# Side-chain replacements in a nanobody against a nucleotidyltransferase

## The starting design

The starting design is a 125-residue nanobody modelled with all three CDR loops against a nucleotidyltransferase from Verrucomicrobiaceae. Every structure and binding outcome here is computed, not measured.

Target: MSKRELVALNRMAILALAARHGLEEVRLFGSAARGDEHEASDVDLFVKRKPGSDPWLLYDFGDAVKALLGCPVDVIPDAPLLRPTLRDDILKEAVPV

Starting nanobody: QVQLVESGGGVVQTGDSLMLSCTVSGHTSRSDIYGWFRQTPRKQREFVAAIIGFEDSAIYGNSVKGRFTVSRDNAKNMVYLRMNSLKPEDTAVYFCAVGSPFFIDLPDESRYKYWGQGTQVTVSS

Backbone model:
């Protein structure tokens, strides 16, 4: 099963976890979004933090999605320290979960 | 839970170089912010350096700029602090810590949630 298919099968659970952890606009990017992943590849998620939410919930969200999917997960937030060119590159390939 | 363990501390002479390592375990991300801080018994914890994981860019405290270099190896979950041209005033317990990418004031220790136990560096005259 591809990582993209794995994410799609778990879409509702991922979005529920994101909402519980103060996150929104969850997108898949990277090799899983392109369809060129290896078996050991991470599932790369790009997320936005809801204004006022606890910024540390990001780590709990990442742990929860890793447990849900049974594979490595990397959660990249749309945050002030992300360079605009890298943000743009992520968004060019990102697909909504 | 993220856990951090510093290593590589010791006693060295003025002018020597030393490299500290920070082993990071638990759930981590390419976007993690890692900081190095140091403390002597009589002073508040002082910011040393931080690395922004996704870009591997770094910022440095003024007292160490040009002498210290922070780096990381994501595949090994390691963060490093290379300290060159060491001085007696660099003597301290050195801590690594994980901060949130949502904060831009990286020298502020309140921006870091998970901390190691520290490693002692002593620089002799």
């Amino acid at each position: 099963m591809s990582k993209r298919e794995l994410v799609a099968l778990n879409r509702m659970a991922i979005l529920a976890l994101a909402a519980r952890h103060g996150l929104e606009e969850v997108r898949l990017f990277g090799s899983a979004a392109r369809g060129d992943e290896h078996e050991a590849s991470d599932v790369d998620l790009f997320v936005k933090r809801k204004p006022g939410s606890d910024p540390w919930l990001l780590y709990d969200f990442g742990d929860a999605v890793k447990a849900l999917l049974g594979c490595p997960v990397d959660v990249i937030p749309d945050a002030p320290l992300l360079r605009p060119t890298l943000r743009d590159d992520i968004l060019k390939e990102a697909v909504p979960v | 839970q993220v856990q951090l363990v510093e290593s590589g501390g010791g006693v060295v002479q003025t002018g020597d170089s030393l490299m500290l390592s920070c082993t990071v375990s638990g759930h981590t991300s390419r976007s993690d912010i890692y900081g190095w801080f140091r403390q002597t018994p009589r002073k508040q914890r002082e910011f040393v350096a931080a690395i922004i994981g996704f870009e591997d860019s770094a910022i440095y405290g003024n007292s160490v700029k040009g002498r210290f270099t922070v780096s990381r190896d994501n595949a090994k979950n390691m963060v490093y602090l290379r300290m060159n041209s060491l001085k007696p005033e660099d003597t301290a317990v050195y801590f690594c810590a994980v901060g949130s990418p949502f904060f831009i004031d990286l020298p502020d220790e309140s921006r870091y949630k998970y901390w190691g136990q520290g490693t002692q560096v002593t620089v002799s005259s």

Numbering runs sequentially along each chain, without an antibody numbering scheme. In CDR1, binder H27 hydrogen-bonds to target D63, S29 to target D74 and V75, and D32 to target Y59, while binder R30 forms salt bridges with target D44 and D74. In CDR2, binder F54 rests against target I76, L82 and L86, and binder E55 pairs with target R83. CDR3 stretches from the target's helical P55 and W56 to its loop residues A79, P80 and L81.

Each trial modifies the working design, the best found so far.

## Trial 1: S100R

The model predicts unaltered binding for S100R. In CDR3, serine touches target W56, and arginine reaches L58 and Y59 as well. Elsewhere, contacts with target L86 and P80 disappear, possibly offsetting the gain. Serine stays.

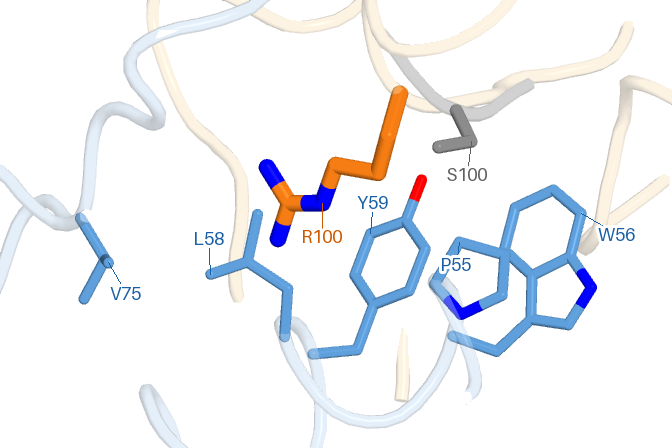
S100R near target W56, L58 and Y59, with the old side chain gray, the new one orange and target residues blue. Dashes in these pictures mark polar contacts in a single prediction; the text goes by what most predictions agree on, which may be fewer bonds.

## Trial 2: I104L

The I104L form is predicted to perform on a par with the working design. Both isomers lie against target P80 and L81, so this CDR3 position seems to accept either hydrophobic shape. Isoleucine is retained.

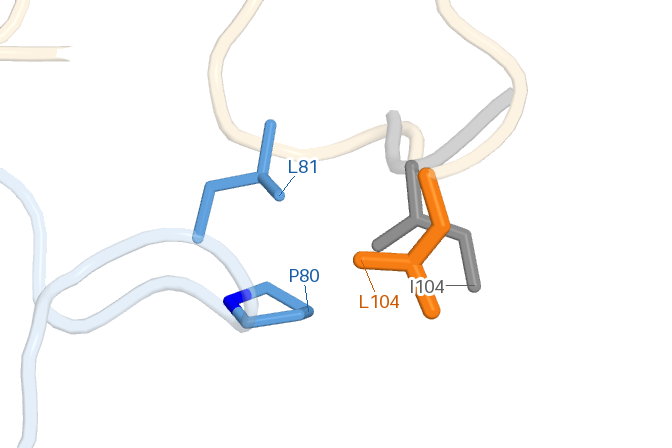
I104L beside target P80 and L81.

## Trial 3: I104G/R111E

The binder receives I104G/R111E, and the computed outcome is a decline. Glycine gives up isoleucine's contacts with target P80 and L81. Position 111, also in CDR3, only grazes target W56 with either charge. Lost hydrophobic contact is a plausible cause, but the charge reversal may contribute. Neither is kept.

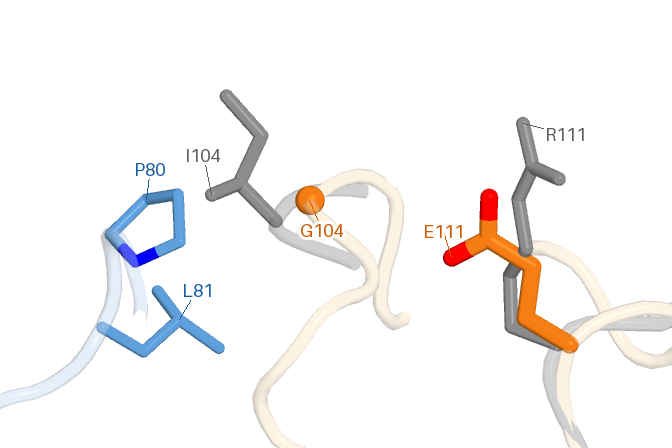
The I104G/R111E variant, with target P80 and L81.

## Trial 4: S31R/L106Y

With S31R/L106Y in place, the target is predicted to be engaged far worse. Originally, S31 in CDR1 skims target V75, I76 and P77, and L106 in CDR3 touches target L81. The variant cannot be placed reliably. Either larger side chain might crowd the interface, and both are discarded.

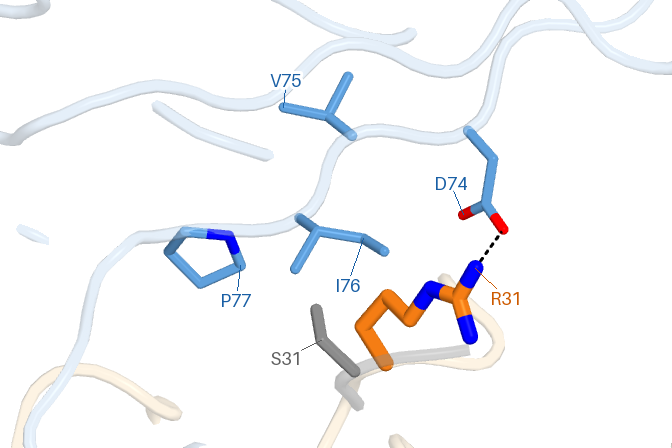
S31R near target D74, V75, I76 and P77.

## Trial 5: Y112D

For Y112D, the model predicts severely impaired binding. This CDR3 tyrosine hardly meets target W56, yet the aspartate variant has no dependable binding geometry. So little contact cannot explain the loss; the ring may instead support the loop's shape. Tyrosine remains.

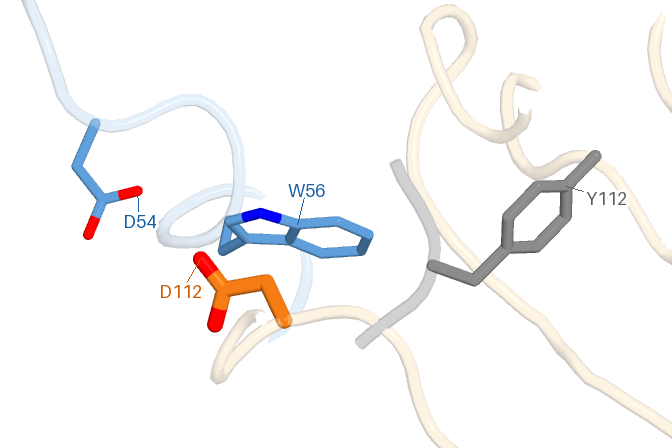
Y112D laid onto the earlier design's pose, with target D54 and W56.

## Trial 6: R111D

The R111D form is expected to perform worse than the working design. Both residues merely brush target W56, so contacts offer no explanation, and the replacement is dropped. The result suggests that acid at this position may also have contributed in trial 3.

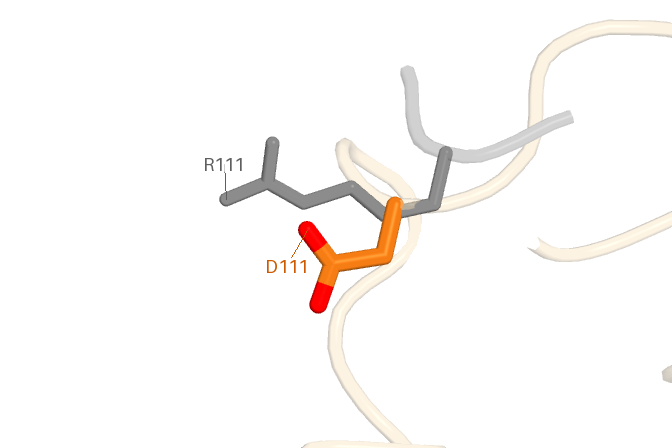
R111D, with no target residue close enough to draw.

## Trial 7: K113W

Changing the binder by K113W brings a large predicted decline. The CDR3 lysine lies against target W56, whereas the tryptophan variant yields no trustworthy placement. A rigid double ring may not fit where a flexible, charged chain does. Lysine stays.

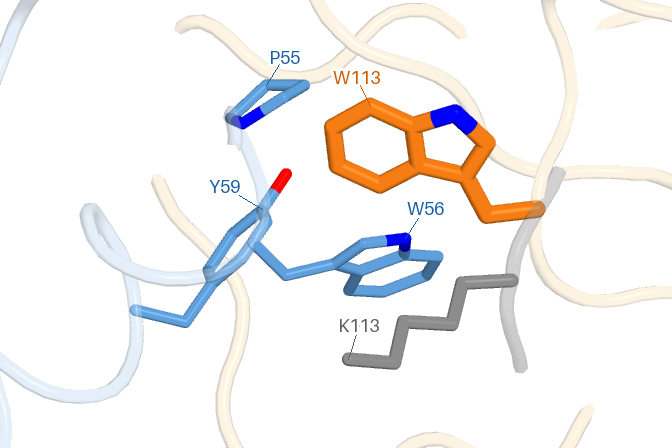
K113W near target P55, W56 and Y59.

## Trial 8: E55D

With E55D in place, the target is engaged better in the model. Aspartate keeps the salt bridge to target R83 but no longer reaches L86. Elsewhere, binder R30 gains contact with target I76, binder I33 with target L81, and binder P101 trades target P77 for A79. The shorter acid may let the loops settle more favorably while preserving the charge pair. E55D enters the working design.

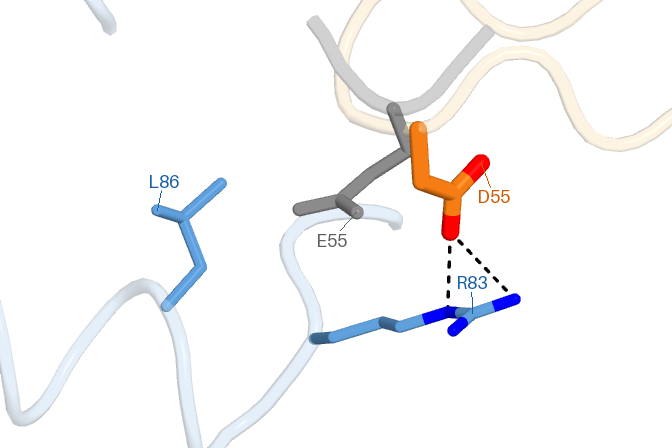
E55D with target R83 and L86.

## Trial 9: K113R

Predicted binding is unaltered by K113R. Arginine lies against target W56 as lysine does, consistent with a site that accepts a long, flexible, positive side chain. The working design is unchanged.

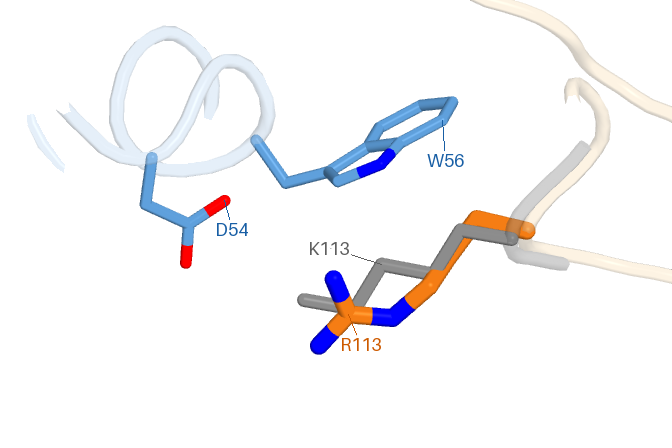
K113R near target D54 and W56.

## Trial 10: F54I

The F54I form performs worse than the working design in the prediction. Phenylalanine here contacts target P77, L81, L82 and L86, while isoleucine reaches I76 and L86. The broad ring probably covers this hydrophobic patch better than a smaller branched chain, and it is retained.

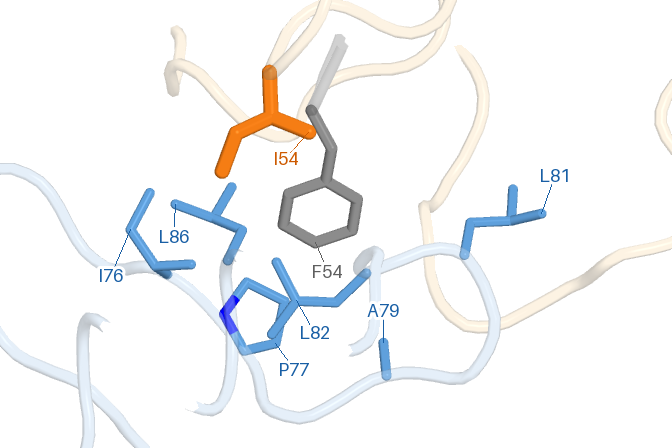
F54I among target I76, P77, A79, L81, L82 and L86.

## Trial 11: D32N/S100W

The replacements D32N/S100W give a computed decline. Asparagine keeps the hydrogen bond to target Y59 but loses the accompanying packing. Tryptophan extends from target W56 to L58 and Y59, while binder H27 loses packing against target D63 and binder Y114 against target W56. Neither replacement can be blamed alone, and neither is kept. As in trial 1, wider reach from position 100 comes without improvement.

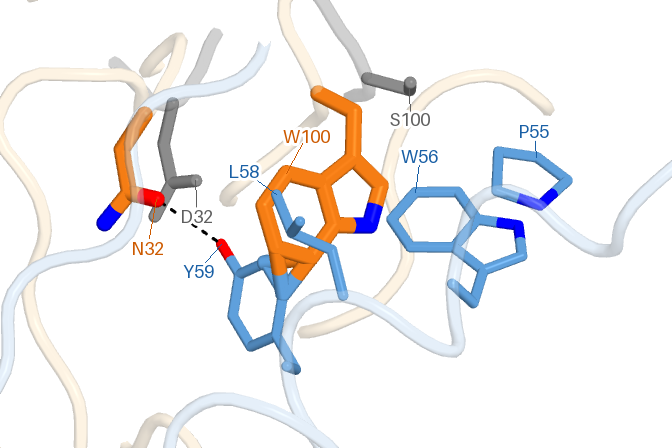
D32N/S100W with target P55, W56, L58 and Y59.

## Trial 12: Y112D

With Y112D added to the design carrying E55D, predicted engagement is far worse. The tyrosine again only grazes target W56, and the variant again cannot be positioned with confidence. The repetition fits a structural role for tyrosine without proving it, and the residue stays.

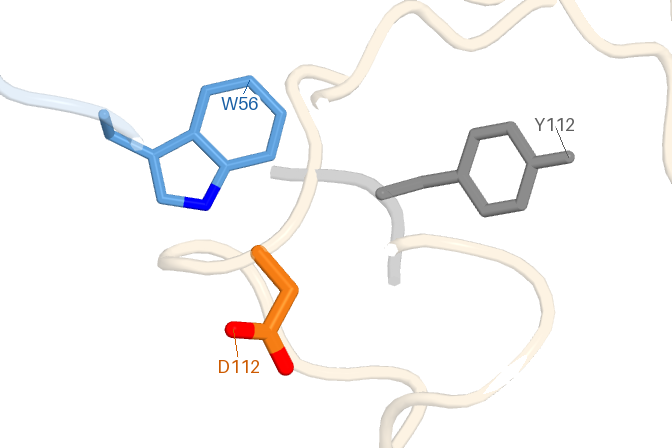
Y112D laid onto the earlier design's pose, beside target W56.

## Trial 13: S57R

The model predicts improved binding for S57R. The CDR2 serine scarcely reaches target R83. Arginine lies along it and hydrogen-bonds to the backbone of target L81, and binder S31 gains contact with target P77. Two positive charges now sit close together, but the added contacts apparently outweigh the repulsion, perhaps helped by the binder's acidic D55. S57R is carried forward.

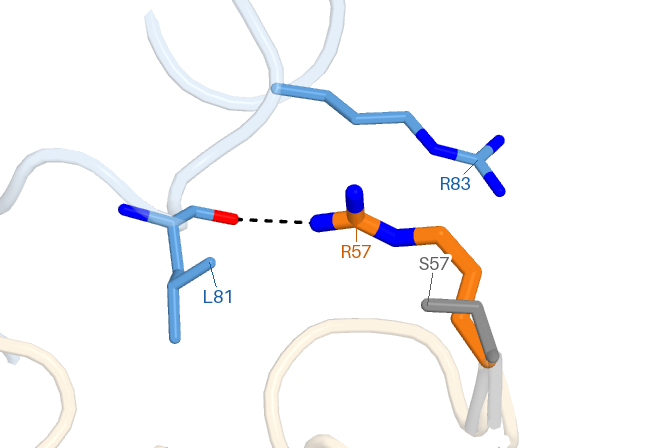
S57R with target L81 and R83.

## Trial 14: D32M/K113R

The D32M/K113R form is predicted to outperform the working design. Methionine gives up the hydrogen bond to target Y59 but keeps nonpolar contact, which suits an aromatic ring. Binder S31 now hydrogen-bonds to that tyrosine, binder S29 touches it, and binder P101 gains a backbone hydrogen bond with target L81. Position 113 still meets target W56. The neutral trial 9 points toward D32M as the cause, but it used an earlier design and D32M is never tested alone. Both replacements are adopted.

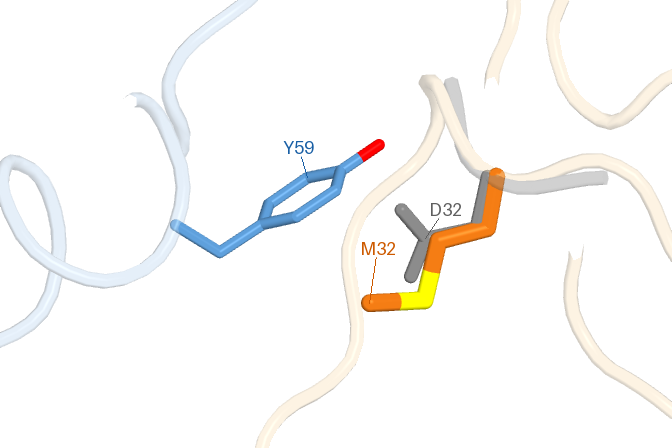
D32M beside target Y59.

## Trial 15: F102G

The binder receives F102G, and predicted binding declines. This CDR3 phenylalanine contacts target R49, P55, P77 and A79, whereas glycine only skims R49 and P80. The backbone hydrogen bond from binder P101 to target L81 also disappears. The ring probably both fills this space and steadies the loop, and it stays.

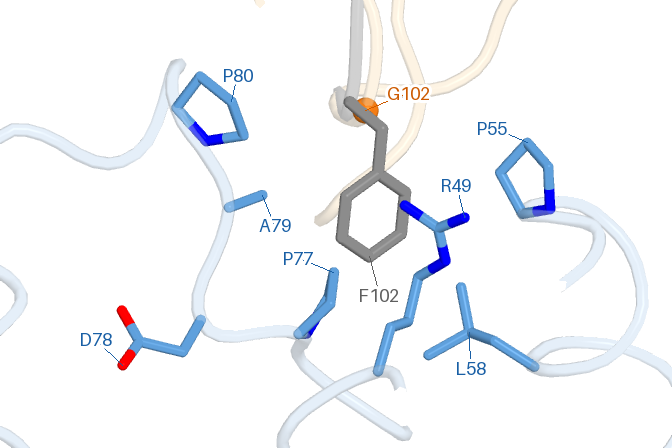
F102G among target R49, P55, P77, A79 and P80.

## Trial 16: S31Y/F102V

With S31Y/F102V in place, the modelled interaction is far worse. At position 31, tyrosine exchanges serine's hydrogen bond to target Y59 and contact with P77 for contacts with D74 and I76. Valine retains target R49, P55 and P77 but misses A79. The loss exceeds that from F102G, which casts suspicion on S31Y without isolating it. Both are rejected.

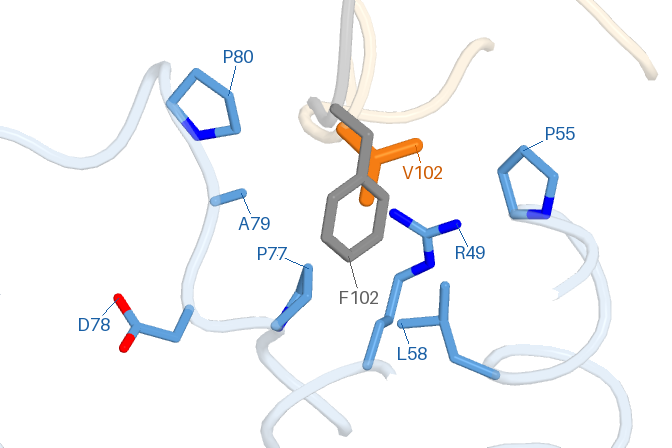
F102V among target R49, P55, P77, A79 and P80.

## Trial 17: D55G

For D55G, the prediction is greatly impaired binding. Glycine loses the salt bridge to target R83 and makes no lasting contact, while binder S29 and S31 lose their hold on target Y59. Removing the acid may also leave the repulsion between binder R57 and target R83 uncompensated. Aspartate is retained.

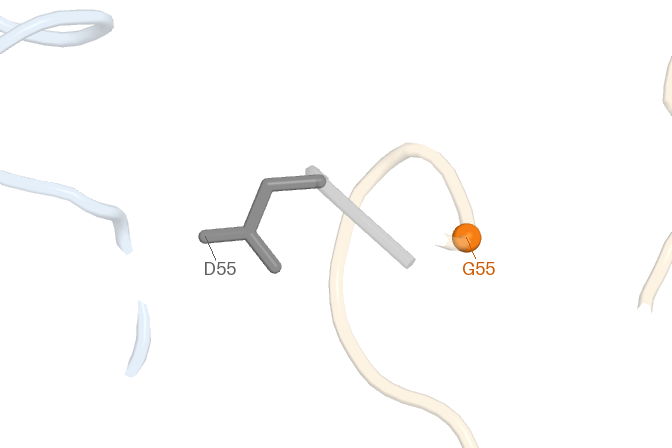
D55G with the old binder laid onto the new pose and no target residue close enough to draw.

## The final design

The best design carries D32M/E55D/S57R/K113R. It is predicted to bind far better than the start, with a confidently modelled interface.

Final nanobody: QVQLVESGGGVVQTGDSLMLSCTVSGHTSRSMIYGWFRQTPRKQREFVAAIIGFDDRAIYGNSVKGRFTVSRDNAKNMVYLRMNSLKPEDTAVYFCAVGSPFFIDLPDESRYRYWGQGTQVTVSS

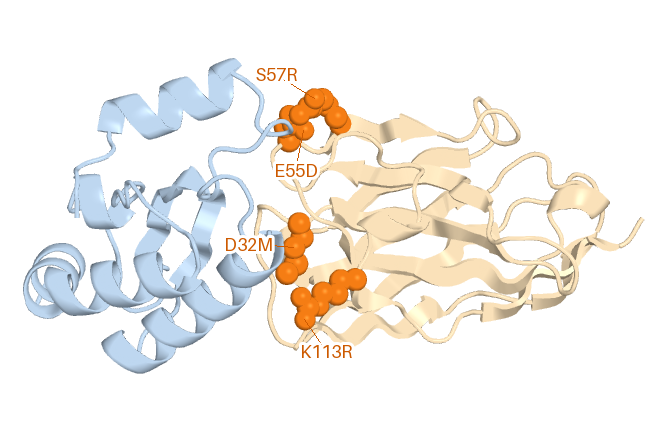
The final complex, with the target pale blue, the binder pale orange and side chains that differ from the start as orange spheres.

## What the target asks of a binder

The predictions favor an acid at binder position 55 facing target R83, with aspartate preferred to glutamate, and an arginine at 57 reaching the backbone of target L81. They favor phenylalanine at binder 54 over target I76, P77, L81 and L82, and at binder 102 against target R49, P55, P77 and A79. At binder 104, isoleucine and leucine fare equally.

Target Y59 is met by binder S31 and M32, although neither is assessed alone. Binder H27, S29 and R30 supply polar contacts to target D63, D74 and D44, but their importance is untested. Beside target W56, binder position 113 accepts lysine or arginine.

The predictions argue against shrinking either phenylalanine, removing the acid at binder 55, or introducing aspartate at 111 or 112 or tryptophan at 113. Enlarging binder 100 shows no benefit, and bulky residues at 31 are suspect, though tried only alongside other replacements.